The target was Pancreas/duodenum homeobox protein 1 from Desulfovibrionales, possibly a single domain of it.

Target sequence: MQAVFTPEVLEQIFPPERSHDFFEALYGDADDAAFDIQMGFAGANGEKVQFQFLLVQRPGKCLACNLTYGLPAVFSRHPVINIRKIVEEVADTLDLPASRLQWKLGQTEPRSHDLHAIPLTITIQPE

Starting nanobody sequence, numbered consecutively along the chain: EVQLVESGGGVVQPGGSLRLSCAASGFAFKYYNYYWYRQAAGIERELIASIDKTGDTEYVDSVKGRFTISRDNSENTMYLQMNSLRAEDTGLYYCASEVFQPERGPIVPRIYWGQGTLVTVSS

Modelled complex:
Amino acid sequence: MQAVFTPEVLEQIFPPERSHDFFEALYGDADDAAFDIQMGFAGANGEKVQFQFLLVQRPGKCLACNLTYGLPAVFSRHPVINIRKIVEEVADTLDLPASRLQWKLGQTEPRSHDLHAIPLTITIQPE
Amino acid sequence: EVQLVESGGGVVQPGGSLRLSCAASGFAFKYYNYYWYRQAAGIERELIASIDKTGDTEYVDSVKGRFTISRDNSENTMYLQMNSLRAEDTGLYYCASEVFQPERGPIVPRIYWGQGTLVTVSS
């Protein structure tokens, strides 16, 4: 799984433009955001493939000043984040139909003062 | 202030055509999904067509092949082209979008509706 979900593949699934557009949609100007959003691979075990959204503080900004634990609910429905499309692209990368994949967002995890993470668990259903 | 305003409704004979417009203001139009609903007298609003931010469309079976939803991001406007109109298409037509706005607290989604535009198909 790690050899499949390389940083290059994840950047294709969730490019930097998606982070920019999310903040432009929210604030009208992406430069107002305190952090950037990246997609990362966190491992796989059995039927579960673990991804995460990394919320990376911008230089001179304050990530901890933001209400990031509200973001999982927003990410689940926001058209720019578009979890459905992410899951479809993950399914394509695994050569599986998207109907076999279930997804769940976890609670925001503060990893440090300049890095938060939102877990994205994808579960491969039996045929 | 988020606003959606429909226009283009009117009276038309069966088999005729109308084009509805939904003009949007107060938010970043191109990043959101848009929907047309209709409401016949005494019935709940029915979703009839949708278009996502990438331009992908969906329709209910009763309008598929006759109605076309489209969007023009440069004009902040969504459209519904209605062809081959039938008496059962008579009703009040609403555009809608779920828009995410920052508040002084958490980001909150809200569904915004237009006022509606009346379409009457009569022989």
């Amino acid at each position: 799984m790690q050899a499949v979900f390389t940083p290059e593949v994840l950047e294709q699934i969730f490019p930097p433009e998606r982070s920019h557009d999310f903040f432009e949609a929210l604030y009208g100007d992406a430069d107002d955001a305190a952090f950037d959003i990246q997609m990362g691979f966190a491992g796989a075990n059995g039927e579960k493939v673990q991804f995460q959204f990394l919320l990376v503080q911008r230089p001179g900004k304050c990530l901890a000043c933001n209400l990031t634990y509200g973001l999982p609910a927003v990410f689940s429905r926001h058209p720019v984040i578009n979890i459905r499309k992410i899951v479809e692209e993950v399914a394509d990368t695994l050569d599986l139909p998207a109907s076999r994949l279930q997804w769940k967002l976890g609670q925001t995890e503060p990893r440090s003062h300049d890095l938060h993470a939102i877990p994205l668990t994808i579960t491969i259903q039996p045929e | 202030e988020v606003q959606l305003v429909e226009s283009g409704g009117g009276v038309v004979q069966p088999g005729g055509s109308l084009r509805l417009s939904c003009a949007a203001s107060g938010f970043a139009f191109k990043y959101y999904n848009y929907y047309w609903y209709r409401q016949a007298a005494g019935i709940e609003r029915e979703l009839i067509a949708s278009i996502d931010k990438t331009g992908d469309t969906e329709y209910v079976d009763s309008v598929k092949g006759r109605f076309t939803i489209s969007r023009d991001n440069s004009e902040n406007t969504m459209y519904l082209q209605m062809n081959s109109l039938r008496a059962e298409d008579t009703g009040l037509y609403y555009c809608a979008s779920e828009v995410f706005q920052p508040e002084r607290g958490p980001i909150v989604p809200r569904i915004y509706w237009g006022q509606g535009t009346l379409v009457t198909v009569s022989s």

No experimental data stand behind the structures or binding outcomes described here; both are computed predictions.

The first round changed alanine 28 to valine in the binder's CDR1 loop, where the alanine had only grazed the target's Glu24 and Ala25. Predicted affinity increased, and this variant became the reference, the design on which further substitutions were made and judged. Val28 lightly touched target Glu24 and Gly28. Contacts so faint did not clearly explain the gain.

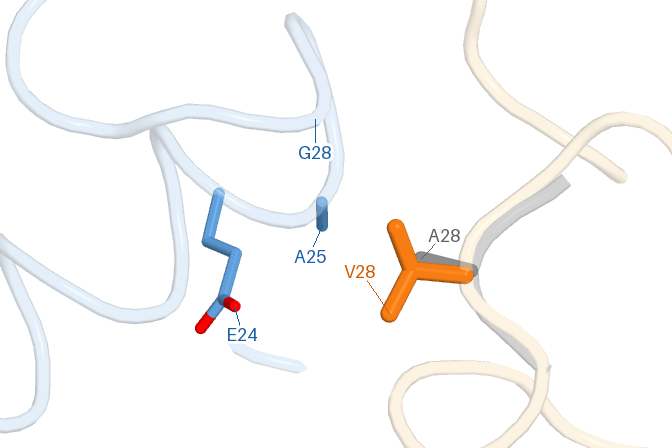
Alanine 28 to valine, with the old side chain in gray, the new one in orange, and target Glu24, Ala25 and Gly28 in blue. These views use one predicted model apiece and draw its polar contacts as dashes; the description keeps to bonds found in a majority of the models.

Round two changed tyrosine 31 to leucine. This CDR1 tyrosine hydrogen-bonded to target Asp21 and Glu24 and lay against both, as well as Ala25 and Val80. The substitution was predicted to be strongly deleterious and was dropped. Leu31 kept the same neighbors, and binder Val28 settled against Glu24, but the hydrogen bonds were gone. A hydrocarbon side chain probably could not replace a hydroxyl donor beside two carboxylates.

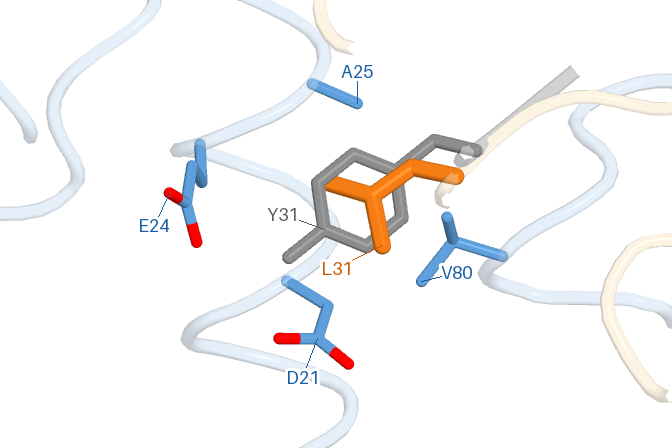
Tyrosine 31 to leucine, beside target Asp21, Glu24, Ala25 and Val80.

Next came asparagine 33 to phenylalanine, at a CDR1 position resting on target Pro79. The calculation strongly disfavored it, and the reference stood. The variant could not be placed reliably on the target, so its contacts offered no explanation.

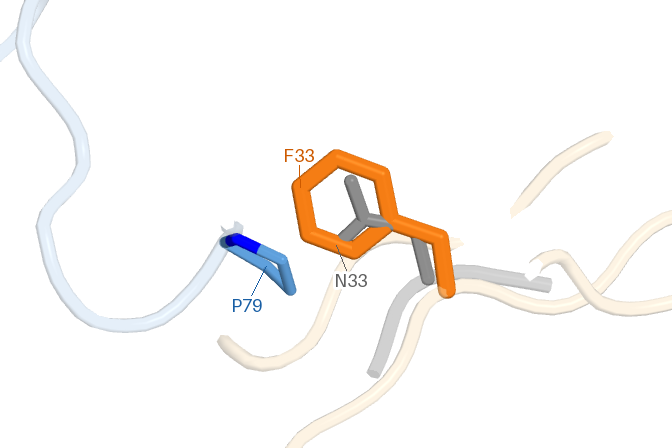
Asparagine 33 to phenylalanine, near target Pro79.

Round four combined two CDR3 substitutions, phenylalanine 100 to asparagine and proline 106 to asparagine. The phenylalanine lay against target Val74, Arg77, His78 and Pro79, while the proline just brushed Leu67. The variant was predicted to bind far more weakly and was discarded. No dependable binding arrangement emerged. Removing the aromatic ring was a plausible cause, but this round could not separate the two changes.

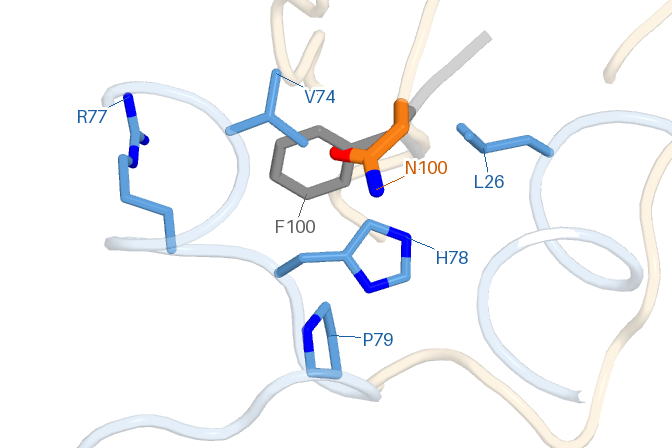
Phenylalanine 100 to asparagine, superimposed on the earlier design's pose, with target Leu26, Val74, Arg77, His78 and Pro79.

The fifth round changed tyrosine 32 to serine in CDR1. The tyrosine hydrogen-bonded to the backbone of target Ala25 and pressed against Ala25 and Pro79. Predicted affinity decreased sharply, so the tyrosine stayed. Ser32 made no lasting contact with the target. Serine also carries a hydroxyl, but it was probably too short to reach the surface that the ring had covered.

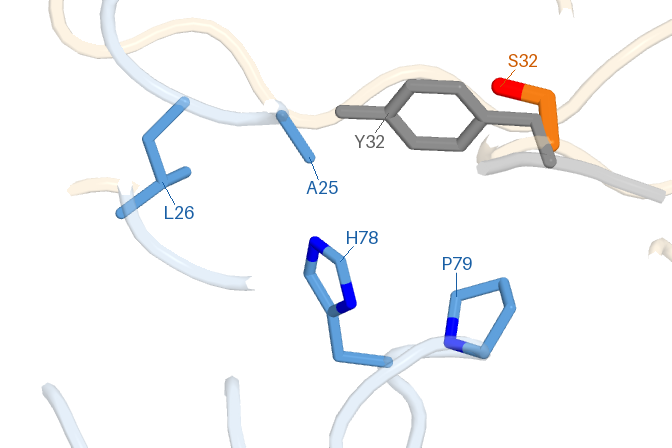
Tyrosine 32 to serine, with target Ala25, Leu26, His78 and Pro79.

In CDR2, round six changed lysine 53 to methionine, where the lysine leaned on target Pro79 and Val80. The substitution was predicted to be beneficial and joined Val28 in the reference. Met53 covered the same two residues, and neighboring binder Asp52 gained a salt bridge to target Arg84. Methionine probably suited this nonpolar patch because it offered much of lysine's reach without the charge.

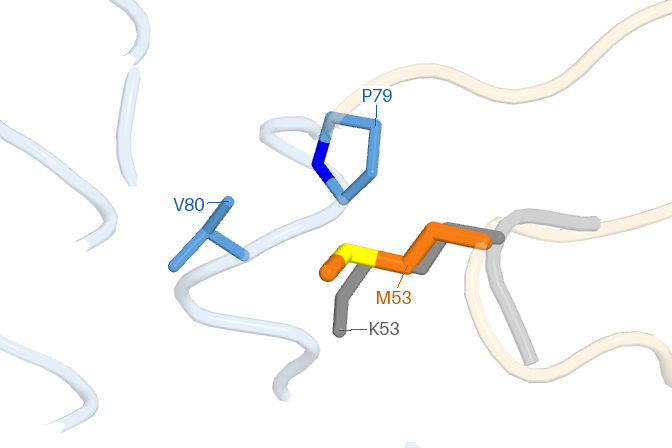
Lysine 53 to methionine, beside target Pro79 and Val80.

Round seven changed proline 102 to phenylalanine, at a CDR3 position seated against target Leu26 and Tyr27. This was expected to hurt binding and was not kept. Phe102 held on to Tyr27 but lost Leu26. The large ring may have fitted this part of the interface less comfortably than the compact proline.

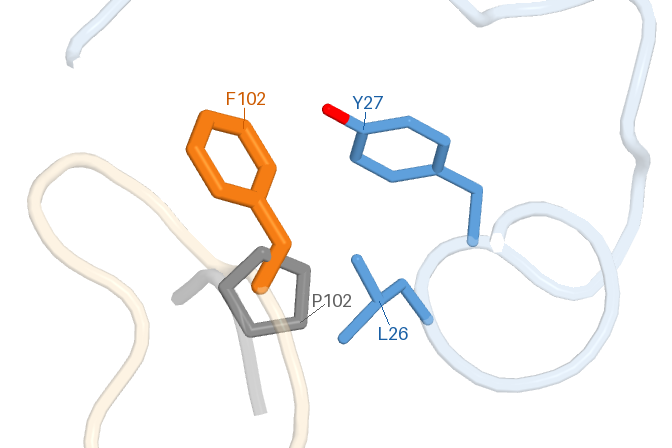
Proline 102 to phenylalanine, with target Leu26 and Tyr27.

The eighth round paired asparagine 33 to serine with aspartate 52 to glycine. Binder Asn33 rested on target Pro79, and Asp52 formed the salt bridge to target Arg84. The pair was strongly disfavored by the calculation and set aside. Ser33 scarcely reached Pro79, Gly52 had no persistent contact, and binder Phe100 also lost its packing against Pro79. Loosening around that proline may have mattered, although neither substitution could be blamed individually.

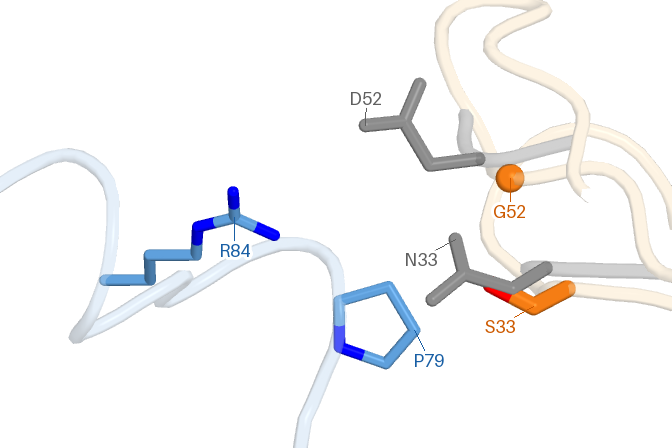
Asparagine 33 to serine and aspartate 52 to glycine, with target Pro79 and Arg84.

Round nine changed tyrosine 31 to leucine and tyrosine 32 to lysine. The first tyrosine hydrogen-bonded to target Asp21 and Glu24, and the second to the Ala25 backbone while also covering Pro79. Much weaker binding was predicted, and both tyrosines were retained. Leu31 preserved the packing at its position, Lys32 only skimmed Ala25 and Pro79, and neither kept the hydrogen bonds. Since Leu31 alone had already been costly, the lysine's share was uncertain.

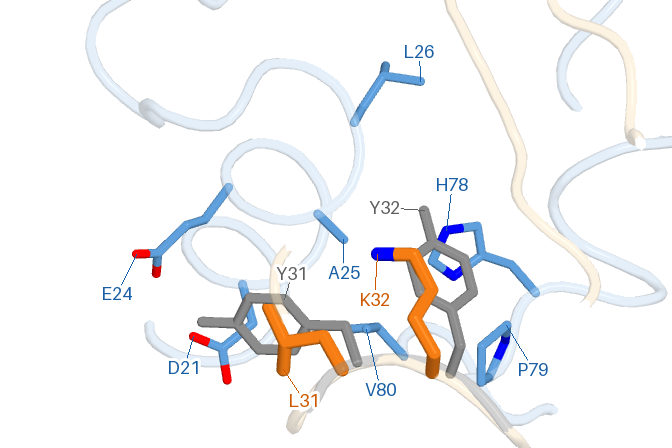
Tyrosine 31 to leucine and tyrosine 32 to lysine, with target residues including Asp21, Glu24, Ala25, Pro79 and Val80.

Round ten tested tyrosine 31 to leucine alone, now with Met53 in the binder, again replacing the hydrogen-bond partner of target Asp21 and Glu24. Predicted affinity fell steeply, and the reference was unchanged. As before, Leu31 packed without hydrogen bonding and binder Val28 gained packing against Glu24; this time binder Tyr32 also lost its hold on target Pro79. The repeated result suggested that this acidic site needed a polar partner as well as surface coverage.

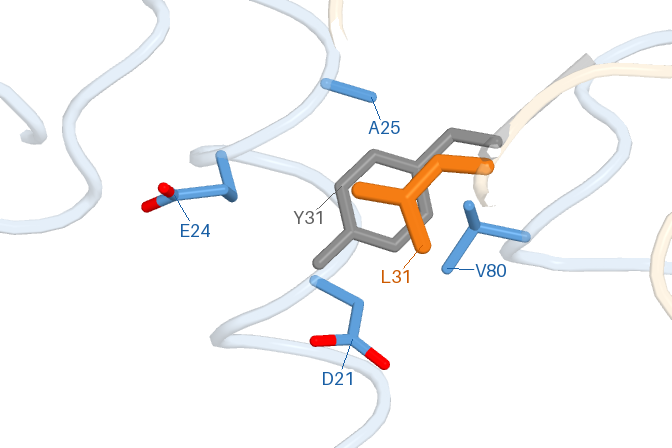
Tyrosine 31 to leucine, among target Asp21, Glu24, Ala25 and Val80.

The eleventh round combined asparagine 33 to tyrosine with methionine 53 to alanine. Both original residues touched target Pro79, and the methionine also covered Val80. Together the substitutions were predicted to be highly deleterious, and neither was adopted. Tyr33 still lay against Pro79, but Ala53 had no stable contact, and the bridge from binder Asp52 to target Arg84 disappeared. Lost packing at 53, added bulk at 33, or both could have been responsible.

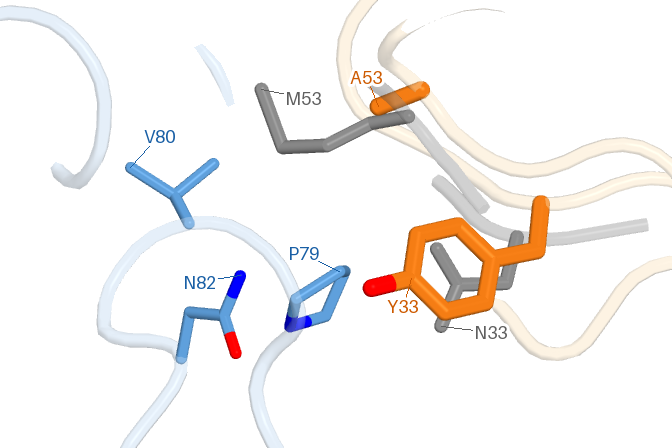
Asparagine 33 to tyrosine and methionine 53 to alanine, with target Pro79, Val80 and Asn82.

Round twelve changed tyrosine 31 to isoleucine and proline 109 to tyrosine. Tyr31 engaged target Asp21, Glu24, Ala25 and Val80, whereas Pro109 in CDR3 had no regular target contact. The calculation heavily disfavored the variant, which was dropped. Its position on the target was too uncertain to assign contacts. Isoleucine, like leucine, lacks a side-chain hydrogen-bond donor, which may have contributed, but an effect of Tyr109 could not be excluded.

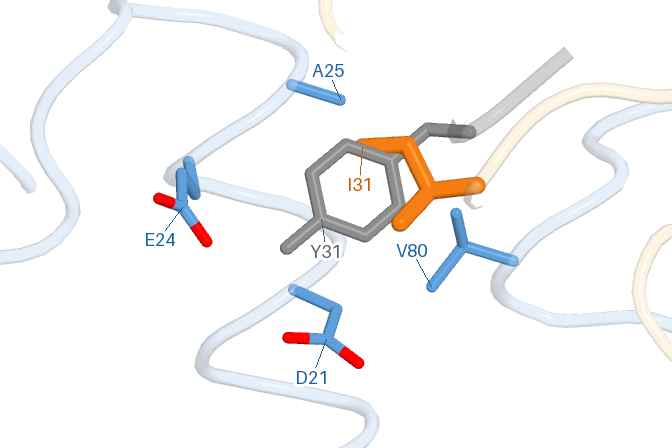
Tyrosine 31 to isoleucine, with target Asp21, Glu24, Ala25 and Val80.

Proline 102 to isoleucine followed, at the binder position adjoining target Leu26 and Tyr27. It was predicted to be roughly neutral, and the reference kept its proline. Ile102 packed only against Tyr27, and binder Asp52 lost its bridge to target Arg84. Neither that bridge nor this position's contact with Leu26 therefore seemed essential. Phenylalanine's earlier penalty more likely reflected its size or shape, since both replacements had lost Leu26.

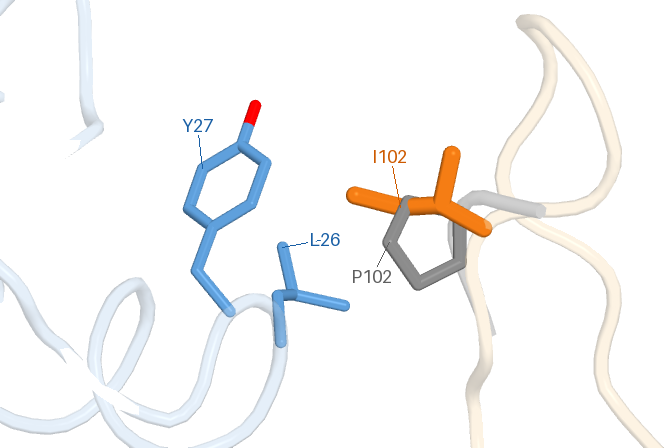
Proline 102 to isoleucine, beside target Leu26 and Tyr27.

Round fourteen changed glutamate 98 to tryptophan in CDR3, where the glutamate formed a salt bridge with target Arg77. The variant was predicted to bind more weakly and was not carried forward. Trp98 made only glancing contact with Arg77, and the bridge between binder Asp52 and target Arg84 was also absent. A bulky neutral ring was apparently a poor substitute for a complementary charge.

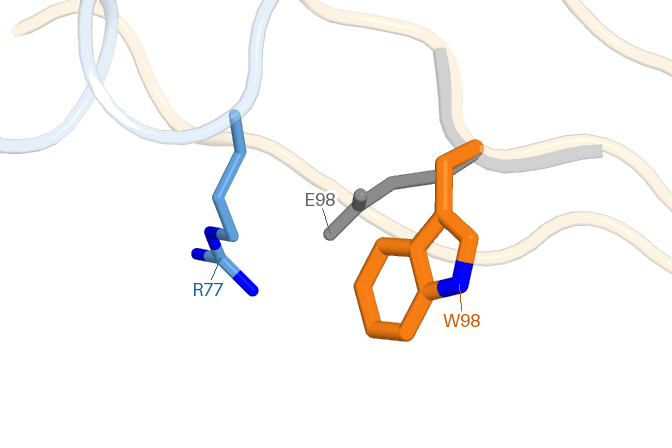
Glutamate 98 to tryptophan, near target Arg77.

The fifteenth round changed methionine 53 to alanine on its own, at the binder position covering target Pro79 and Val80. Predicted affinity decreased, and methionine remained. Ala53 made no sustained contact, presumably because a methyl group could not span the gap. The penalty was smaller than in round eleven, suggesting that Tyr33 had added a cost of its own there.

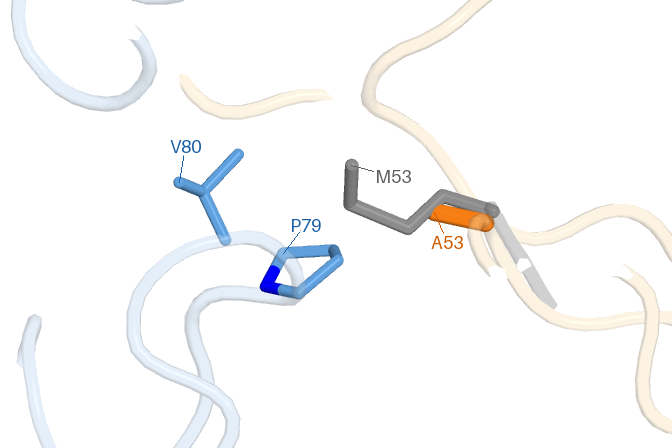
Methionine 53 to alanine, with target Pro79 and Val80.

Round sixteen isolated phenylalanine 100 to asparagine, replacing the ring that lay across target Val74, Arg77, His78 and Pro79. The substitution was expected to hurt and was rejected. Asn100 retained only Val74 and His78. Elsewhere, binder Tyr32 gained packing against His78, and binder Asp52 lost its bridge to target Arg84. The smaller polar side chain probably covered too little of this surface. The steeper decline in round four hinted that Asn106 had contributed, although the reference had since changed.

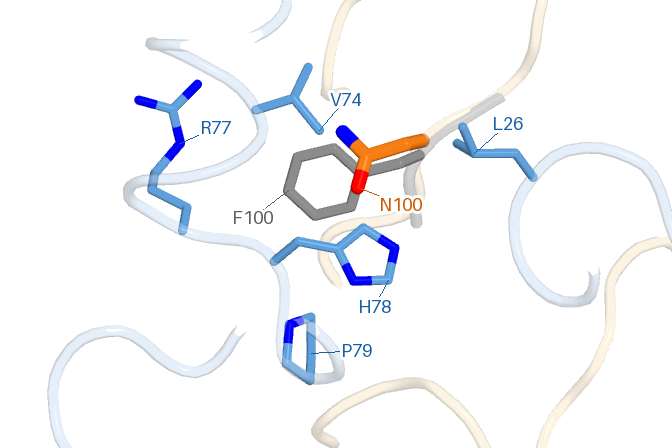
Phenylalanine 100 to asparagine, with target Leu26, Val74, Arg77, His78 and Pro79.

Round seventeen combined threonine 54 to glycine in CDR2 with proline 106 to arginine in CDR3. Thr54 had no consistent target contact, while Pro106 in this reference rested against target Leu67. The variant was predicted to bind more tightly, and both substitutions entered the reference. Gly54 likewise made no consistent contact, and Arg106 only brushed Leu67, so the contacts did not account for the gain. Altered loop flexibility was one possibility, but neither substitution could be credited alone.

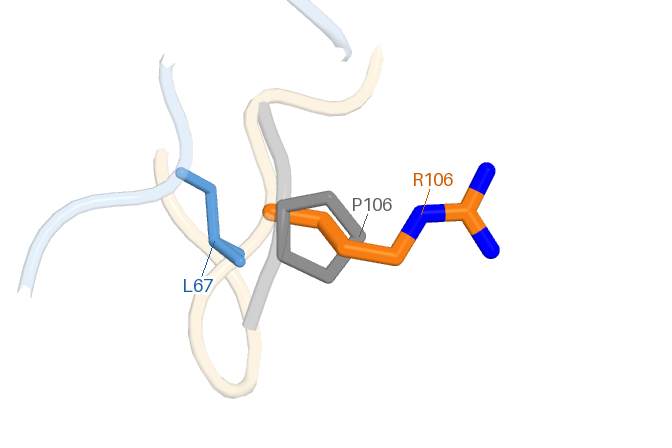
Proline 106 to arginine, near target Leu67.

The best design overall thus carried alanine 28 to valine, lysine 53 to methionine, threonine 54 to glycine and proline 106 to arginine. The calculation favored it over the starting nanobody by a wide margin, and its interface was modelled with confidence.

Final nanobody sequence: EVQLVESGGGVVQPGGSLRLSCAASGFVFKYYNYYWYRQAAGIERELIASIDMGGDTEYVDSVKGRFTISRDNSENTMYLQMNSLRAEDTGLYYCASEVFQPERGRIVPRIYWGQGTLVTVSS

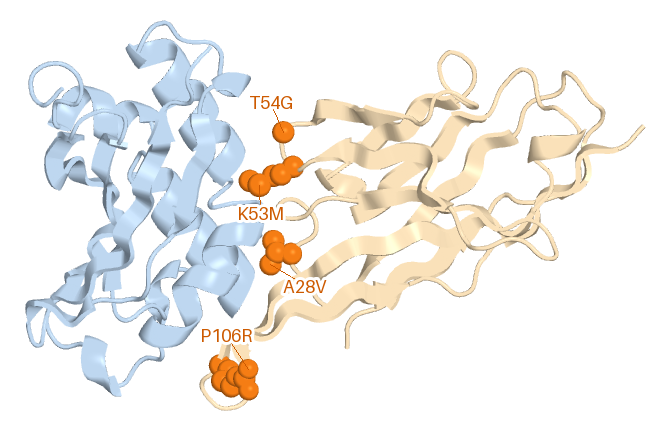
The whole final complex, with the target in pale blue, the binder in pale orange, and side chains that differ from the start as orange spheres.

For this target, the predictions favored an interface built around three aromatic binder residues. Position 31 called for tyrosine, which both packed and hydrogen-bonded to target Asp21 and Glu24. Position 32 suited a ring spanning target Ala25 and Pro79, although its backbone hydrogen bond was absent from the final model. Position 100 suited a broad nonpolar ring across target Val74, Arg77, His78 and Pro79.

Around these, the calculation preferred asparagine at 33 beside target Pro79, a long uncharged side chain such as methionine at 53 over Pro79 and Val80, and glutamate at 98 opposite Arg77. Proline or isoleucine served at 102 against target Tyr27. Binder Ile107 covered target Leu26 and Val74 but was never varied. Val28 and the pair Gly54 and Arg106 were favored in the binder without a clear structural explanation. The changes to avoid, by these predictions, were aliphatic replacements for Tyr31, short side chains at 32, 53 or 100, and bulky aromatic rings at 33, 98 or 102.